The target is the sulfur carrier subunit of molybdopterin synthase from Pseudomonadota.

Target sequence: MIKIRYFGSLKETLNTTEEQLDWQKGLTTDKLLQELRQRDATWAEALAEKNVFRLVVNQQVVYQPVAIKEGDEVAVLPPVTGG

Starting binder: PYTPRQQQEAAESVVQMFRLAVDEGIEGMYFLLRIVRNLVRKYLRETKFVPRIMEIIEALESGKLSKRAIRKKVSKLRRRSERYFKRALKKANQ

The 94-residue minibinder sits against the target mainly through its first two helices. On helix 1, E12, S13 and Q16 make polar contacts with target R54, while M17 and L20 cover target L77. Loop residue E24 pairs with target K11. On helix 2, E27 pairs with target R5, F31 and L32 meet target F7, and I35 and N38 reach target Q59.

Structures and binding effects alike come from a prediction model, so they are presumably sensible estimates, but none is measured. Each design is built on the incumbent, the best so far, and compared with it.

## Design 1: F31Y

F31Y leaves computed binding about the same. The hydroxylated ring still lies against target F7, E73 and A75 but loses target R5, and E12 loses its salt bridge to target R54. F31 stays.

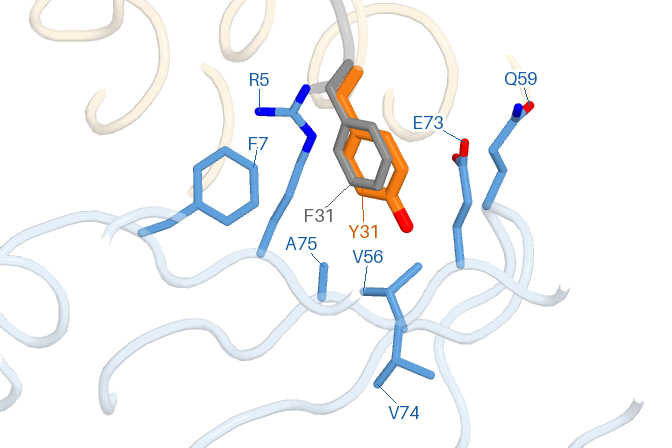
F31Y near target R5, F7, E73 and A75, with the old side chain gray, the new one orange and target residues blue. The close-ups each come from a single predicted structure, whose polar contacts are dashed; the text counts only contacts that most of the models share.

## Design 2: M17Y

M17Y scores level with the incumbent. Tyrosine covers target L77 as methionine does. Helix 1 loses its polar links to target R54, perhaps offset by new hydrogen bonds to the backbone of target P79 and Q59. The substitution is not kept.

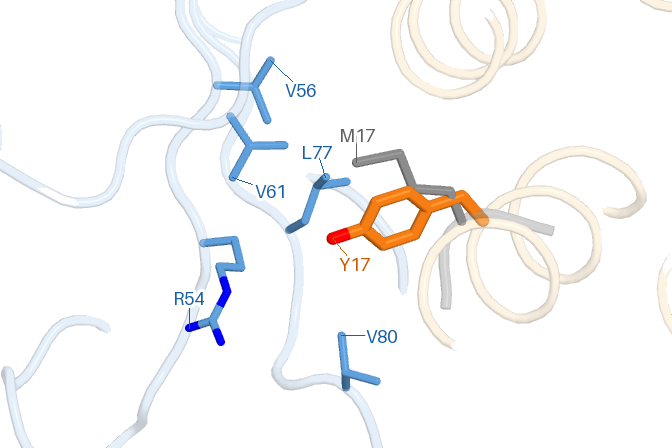
M17Y with target R54, V56, V61 and L77.

## Design 3: S13D and L32Y

Together, S13D and L32Y have a neutral predicted effect. Aspartate turns a hydrogen bond to target R54 into a salt bridge and also bonds to target Y63. Y32 keeps target F7 and adds target L77. E12 and Q16 let go of target R54, however, suggesting a trade of partners. Neither substitution is kept.

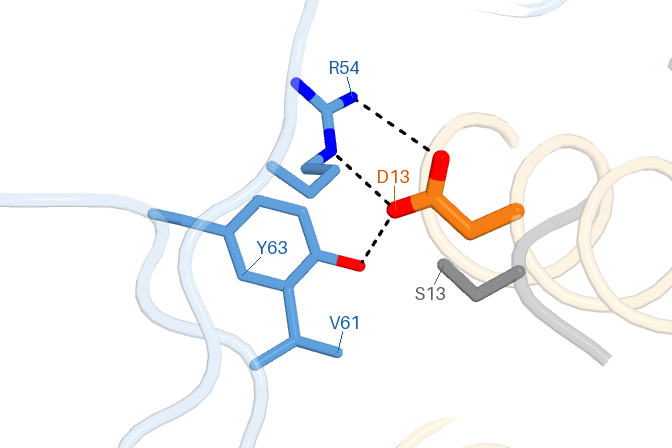
S13D with target R54, V61 and Y63.

## Design 4: R34Y

With R34Y, computed binding goes up sharply. On helix 2, arginine only grazes target Q59, whereas tyrosine rests against it, plausibly because a flat ring suits the glutamine side chain. Helix 1 may contribute too: Q16 exchanges its earlier hydrogen bonds for one to the backbone of target V80 and meets target F53, while R19 reaches target V80. This design becomes the incumbent.

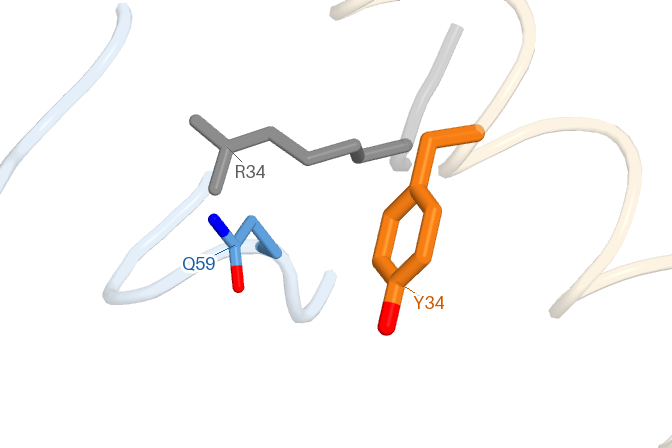
R34Y beside target Q59.

## Design 5: R19F

R19F is predicted to destabilize the complex greatly. On helix 1, arginine lies along target V80 and G82 and hydrogen-bonds to the former's backbone. Phenylalanine cannot make that bond and finds no lasting contact. The binder shifts, and Q16 loses target F53 and V80. R19 stays.

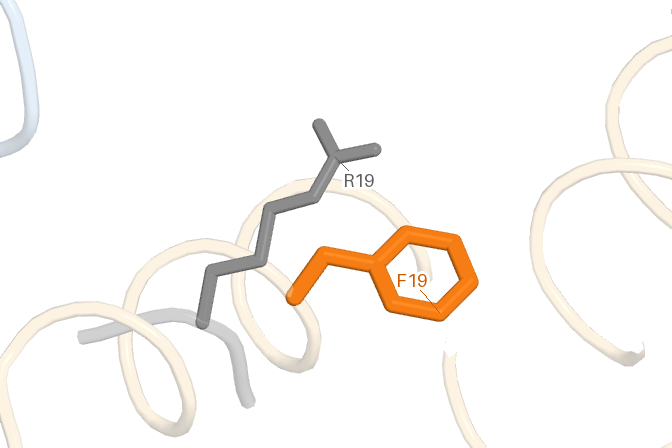
R19F, with the old binder overlaid on the new pose and no target residue close enough to draw.

## Design 6: F31W

F31W scores below the incumbent. Tryptophan keeps target R5, F7 and A75 and adds target V56, but neighboring L32 loses target L77. The double ring may be too broad for helix 2 to sit well.

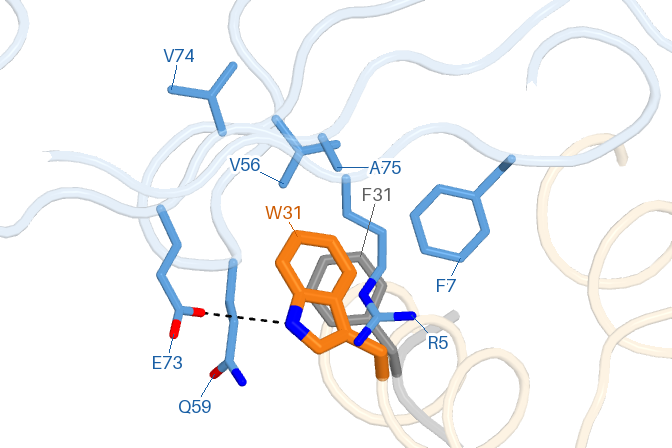
F31W among target R5, F7, V56 and A75.

## Design 7: F31R

Computed binding is essentially unchanged by F31R. Arginine retains target R5 and F7, loses target A75 and forms a salt bridge with target E73. Repulsion from target R5 may cancel that attraction. F31 remains.

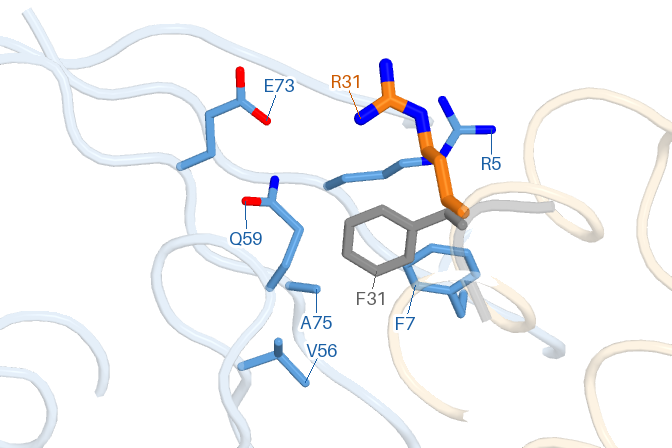
F31R with target R5, F7 and E73.

## Design 8: S13Y

The calculation strongly disfavors S13Y. The small serine on helix 1 just brushes target F53, R54 and Y63. Tyrosine gains a hydrogen bond to target R54, but Q16 loses its hold on target F53 and V80, and R19 its packing against the latter. The ring's bulk probably unseats these neighbors.

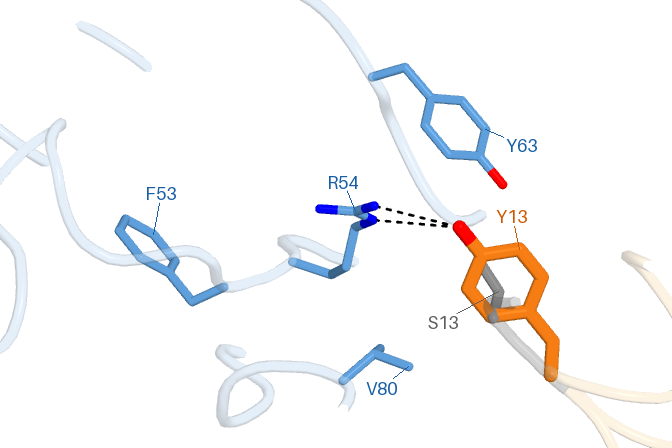
S13Y with target F53, R54, Y63 and V80.

## Design 9: I35V

I35V is predicted to stabilize the complex. Valine, one carbon smaller, keeps the contacts with target V56 and Q59. F31 now reaches target V56, and N38 bonds to the backbone of target Q59, suggesting that helix 2 settles more snugly. V35 joins Y34 in the incumbent.

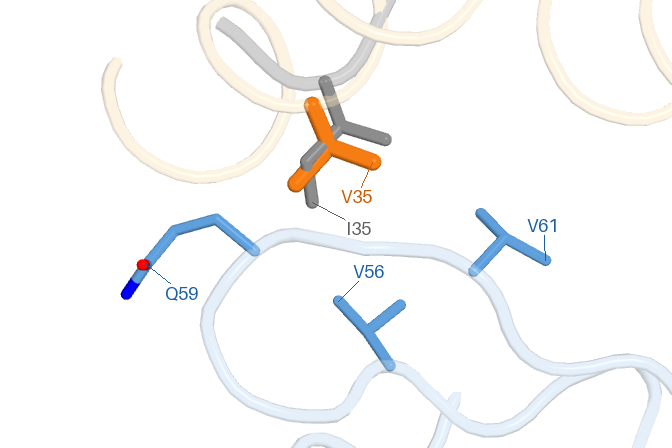
I35V with target V56, Q59 and V61.

## Design 10: L20M and N38D

Computed binding goes down steeply with L20M and N38D. Methionine keeps leucine's contacts with target L77, P78 and V80 and adds target F7. Aspartate, lacking asparagine's hydrogen-bond donor, loses the backbone of target Q59, and Y34 also leaves that residue. This points toward N38D, although neither substitution is tested alone. Both are dropped.

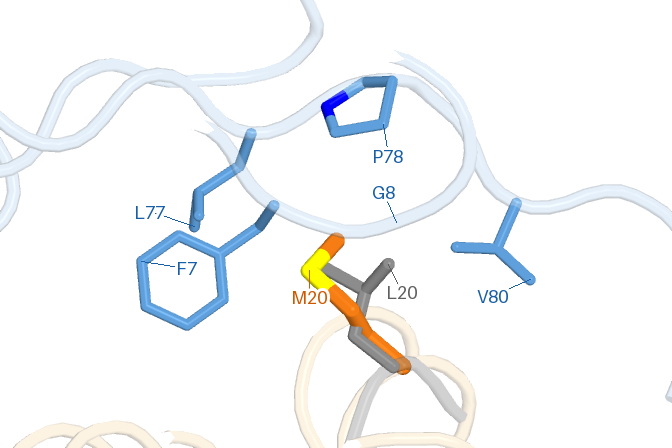
L20M with target F7, L77, P78 and V80.

## Design 11: Y34R

The reversion Y34R scores far below the incumbent. Arginine still touches target Q59, but Q16 gives up target F53 and V80 and returns to the backbone of target P78. This mirrors design 4 and suggests that tyrosine influences how the whole binder sits. Y34 stays.

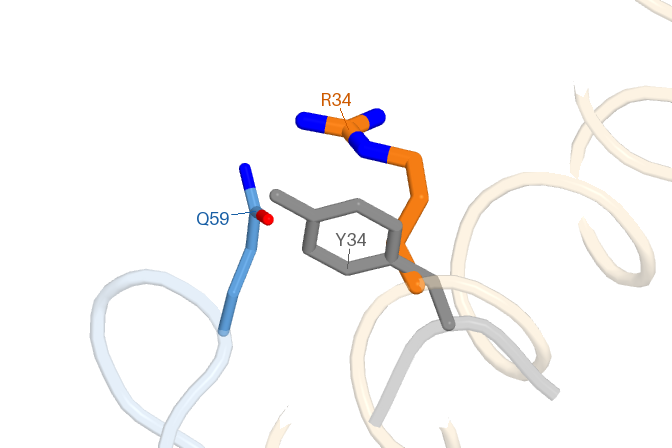
Y34R beside target Q59.

## Design 12: R19F

With V35 now present, the predicted effect of R19F is negative. Phenylalanine keeps contact with target V80 but loses target G83 and the hydrogen bond to the backbone of target G82. The target's glycine-rich tail seems to suit a long hydrogen-bond donor, and R19 is retained.

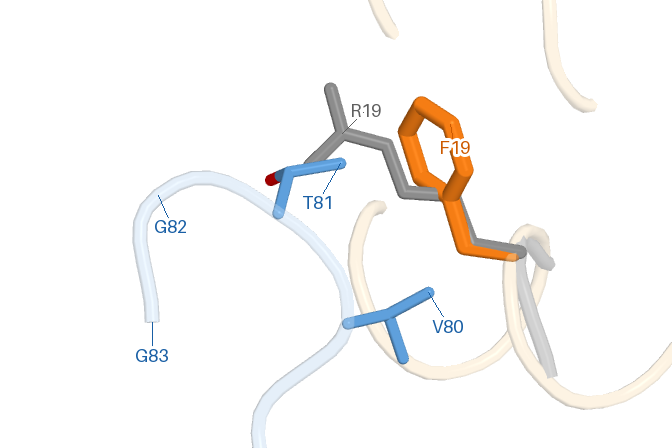
R19F with target V80, T81, G82 and G83.

## Design 13: Q16F and E24Y

Q16F with E24Y is heavily disfavored by the calculation. The binder cannot be placed reliably, so its new contacts are unknown. The pair removes the amide that bonds to target V80 and the carboxylate that engages target K11 and the backbone of target G8. Either loss, or the added bulk, could be responsible.

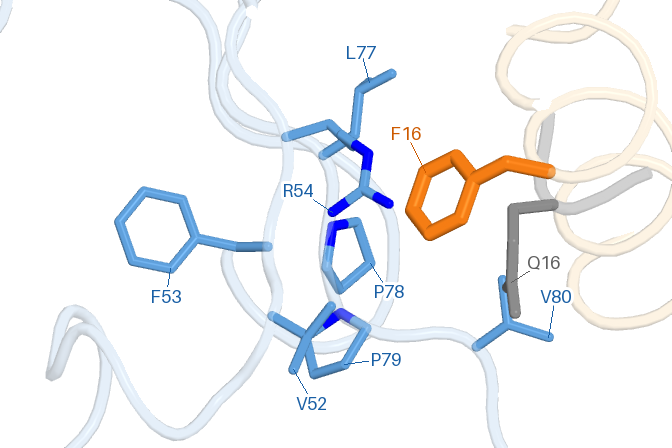
Q16F with target F53, R54, P78 and V80.

## Design 14: N38M and S75Y

N38M and S75Y together are predicted to destabilize the complex. Methionine cannot reproduce the hydrogen bond to target Q59 and only skims that loop. On helix 4, tyrosine loses serine's bond to the backbone of target G83. V35 also parts from target V56. The substitutions' effects cannot be separated, and neither is kept.

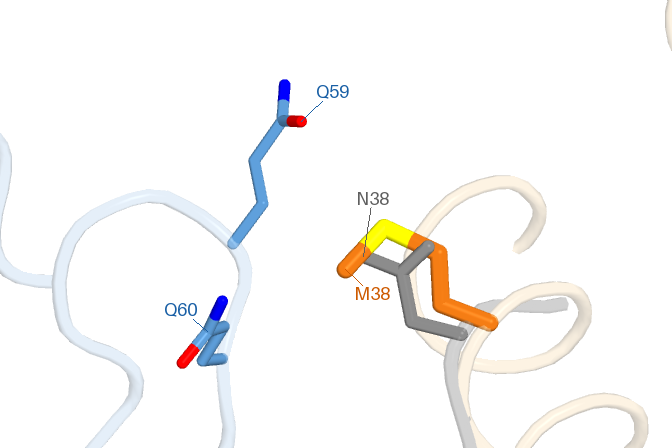
N38M near target Q59 and Q60.

## Design 15: M17I

M17I makes no appreciable difference to computed binding. The branched side chain still covers target L77. S13 and Y43 gain contacts with target Y63, while E12 loses its salt bridge to target R54 and Y34 leaves target Q59, possibly an even exchange. The incumbent stands.

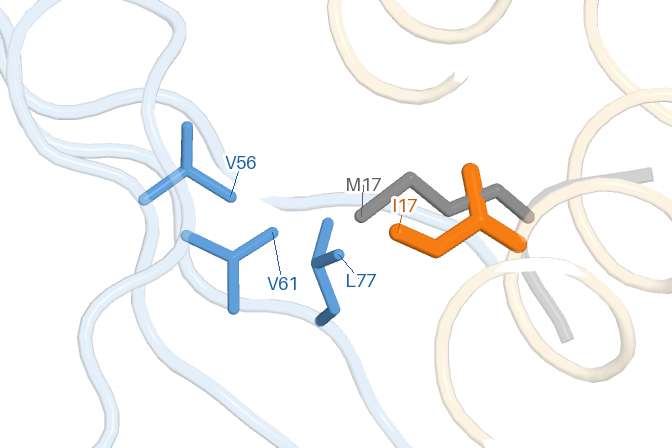
M17I with target V56, V61 and L77.

## Design 16: E46R

E46R scores about the same as the incumbent and is not kept. Neither side chain at this loop position consistently reaches the target, which probably explains why reversing the charge matters little.

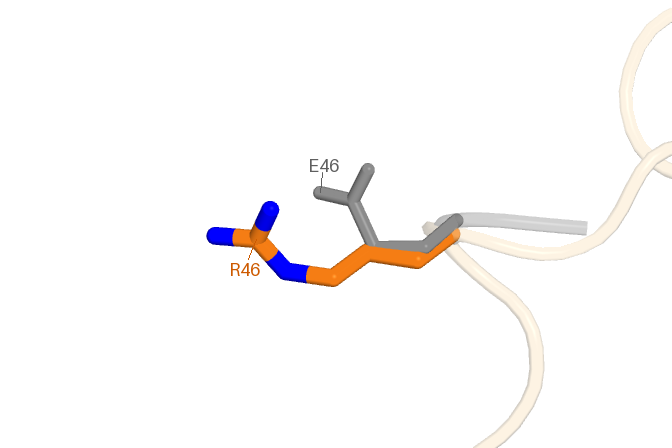
E46R, with no target residue near enough to draw.

## Design 17: Y2P and M17I

The calculation favors Y2P with M17I, and both are carried forward. I17 keeps target L77, and S13 and Y43 again engage target Y63, while F31 loses target V56 and L32 loses target L77. Since M17I alone is neutral, Y2P appears to matter, by itself or in combination. Neither residue at position 2 holds a target contact, so the contacts leave the gain unexplained.

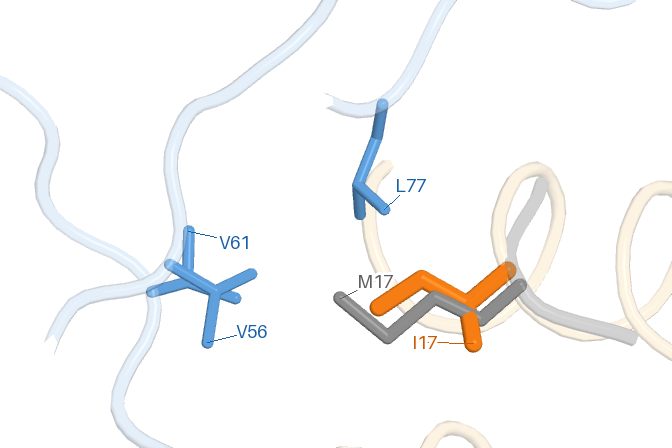
M17I beside target V56, V61 and L77.

## The resulting design

The best design overall carries Y2P, M17I, R34Y and I35V. It scores far above the start in predicted binding, with a confidently modelled interface.

Final binder: PPTPRQQQEAAESVVQIFRLAVDEGIEGMYFLLYVVRNLVRKYLRETKFVPRIMEIIEALESGKLSKRAIRKKVSKLRRRSERYFKRALKKANQ

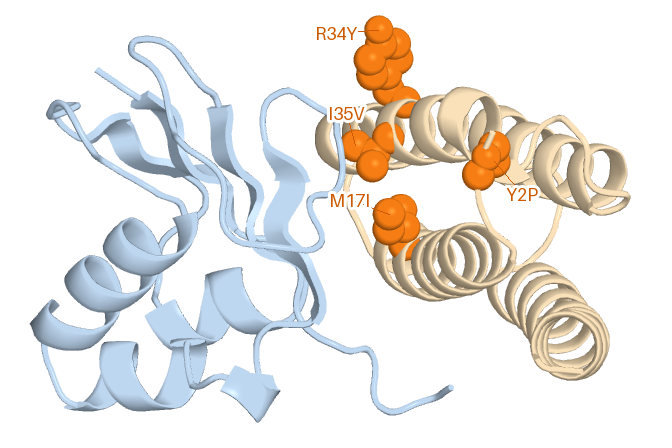
The final complex, with the target pale blue, the binder pale orange and side chains that differ from the start as orange spheres.

The predictions favor a hydrophobic center, with binder positions 17, 20, 31, 32, 35 and 39 covering target F7, V56, V61 and L77. The clearest preferences are tyrosine over arginine at 34, beside target Q59, and valine over isoleucine at 35. Position 17 accepts methionine, isoleucine or tyrosine. Position 31 accepts phenylalanine, tyrosine or arginine, but tryptophan is disfavored.

Around that center, the favored designs keep a polar rim: arginine at 19 by the target's tail, a small residue at 13, and acids at 12, 24 and 27 facing target R54, K11 and R5, respectively. Amides at 16 and 38 bond to the target backbone, although positions 16, 24 and 38 are tested only in paired substitutions. The calculation argues against aromatic bulk at 13 or 19, and more tentatively against giving up the other hydrogen bonds to the target backbone.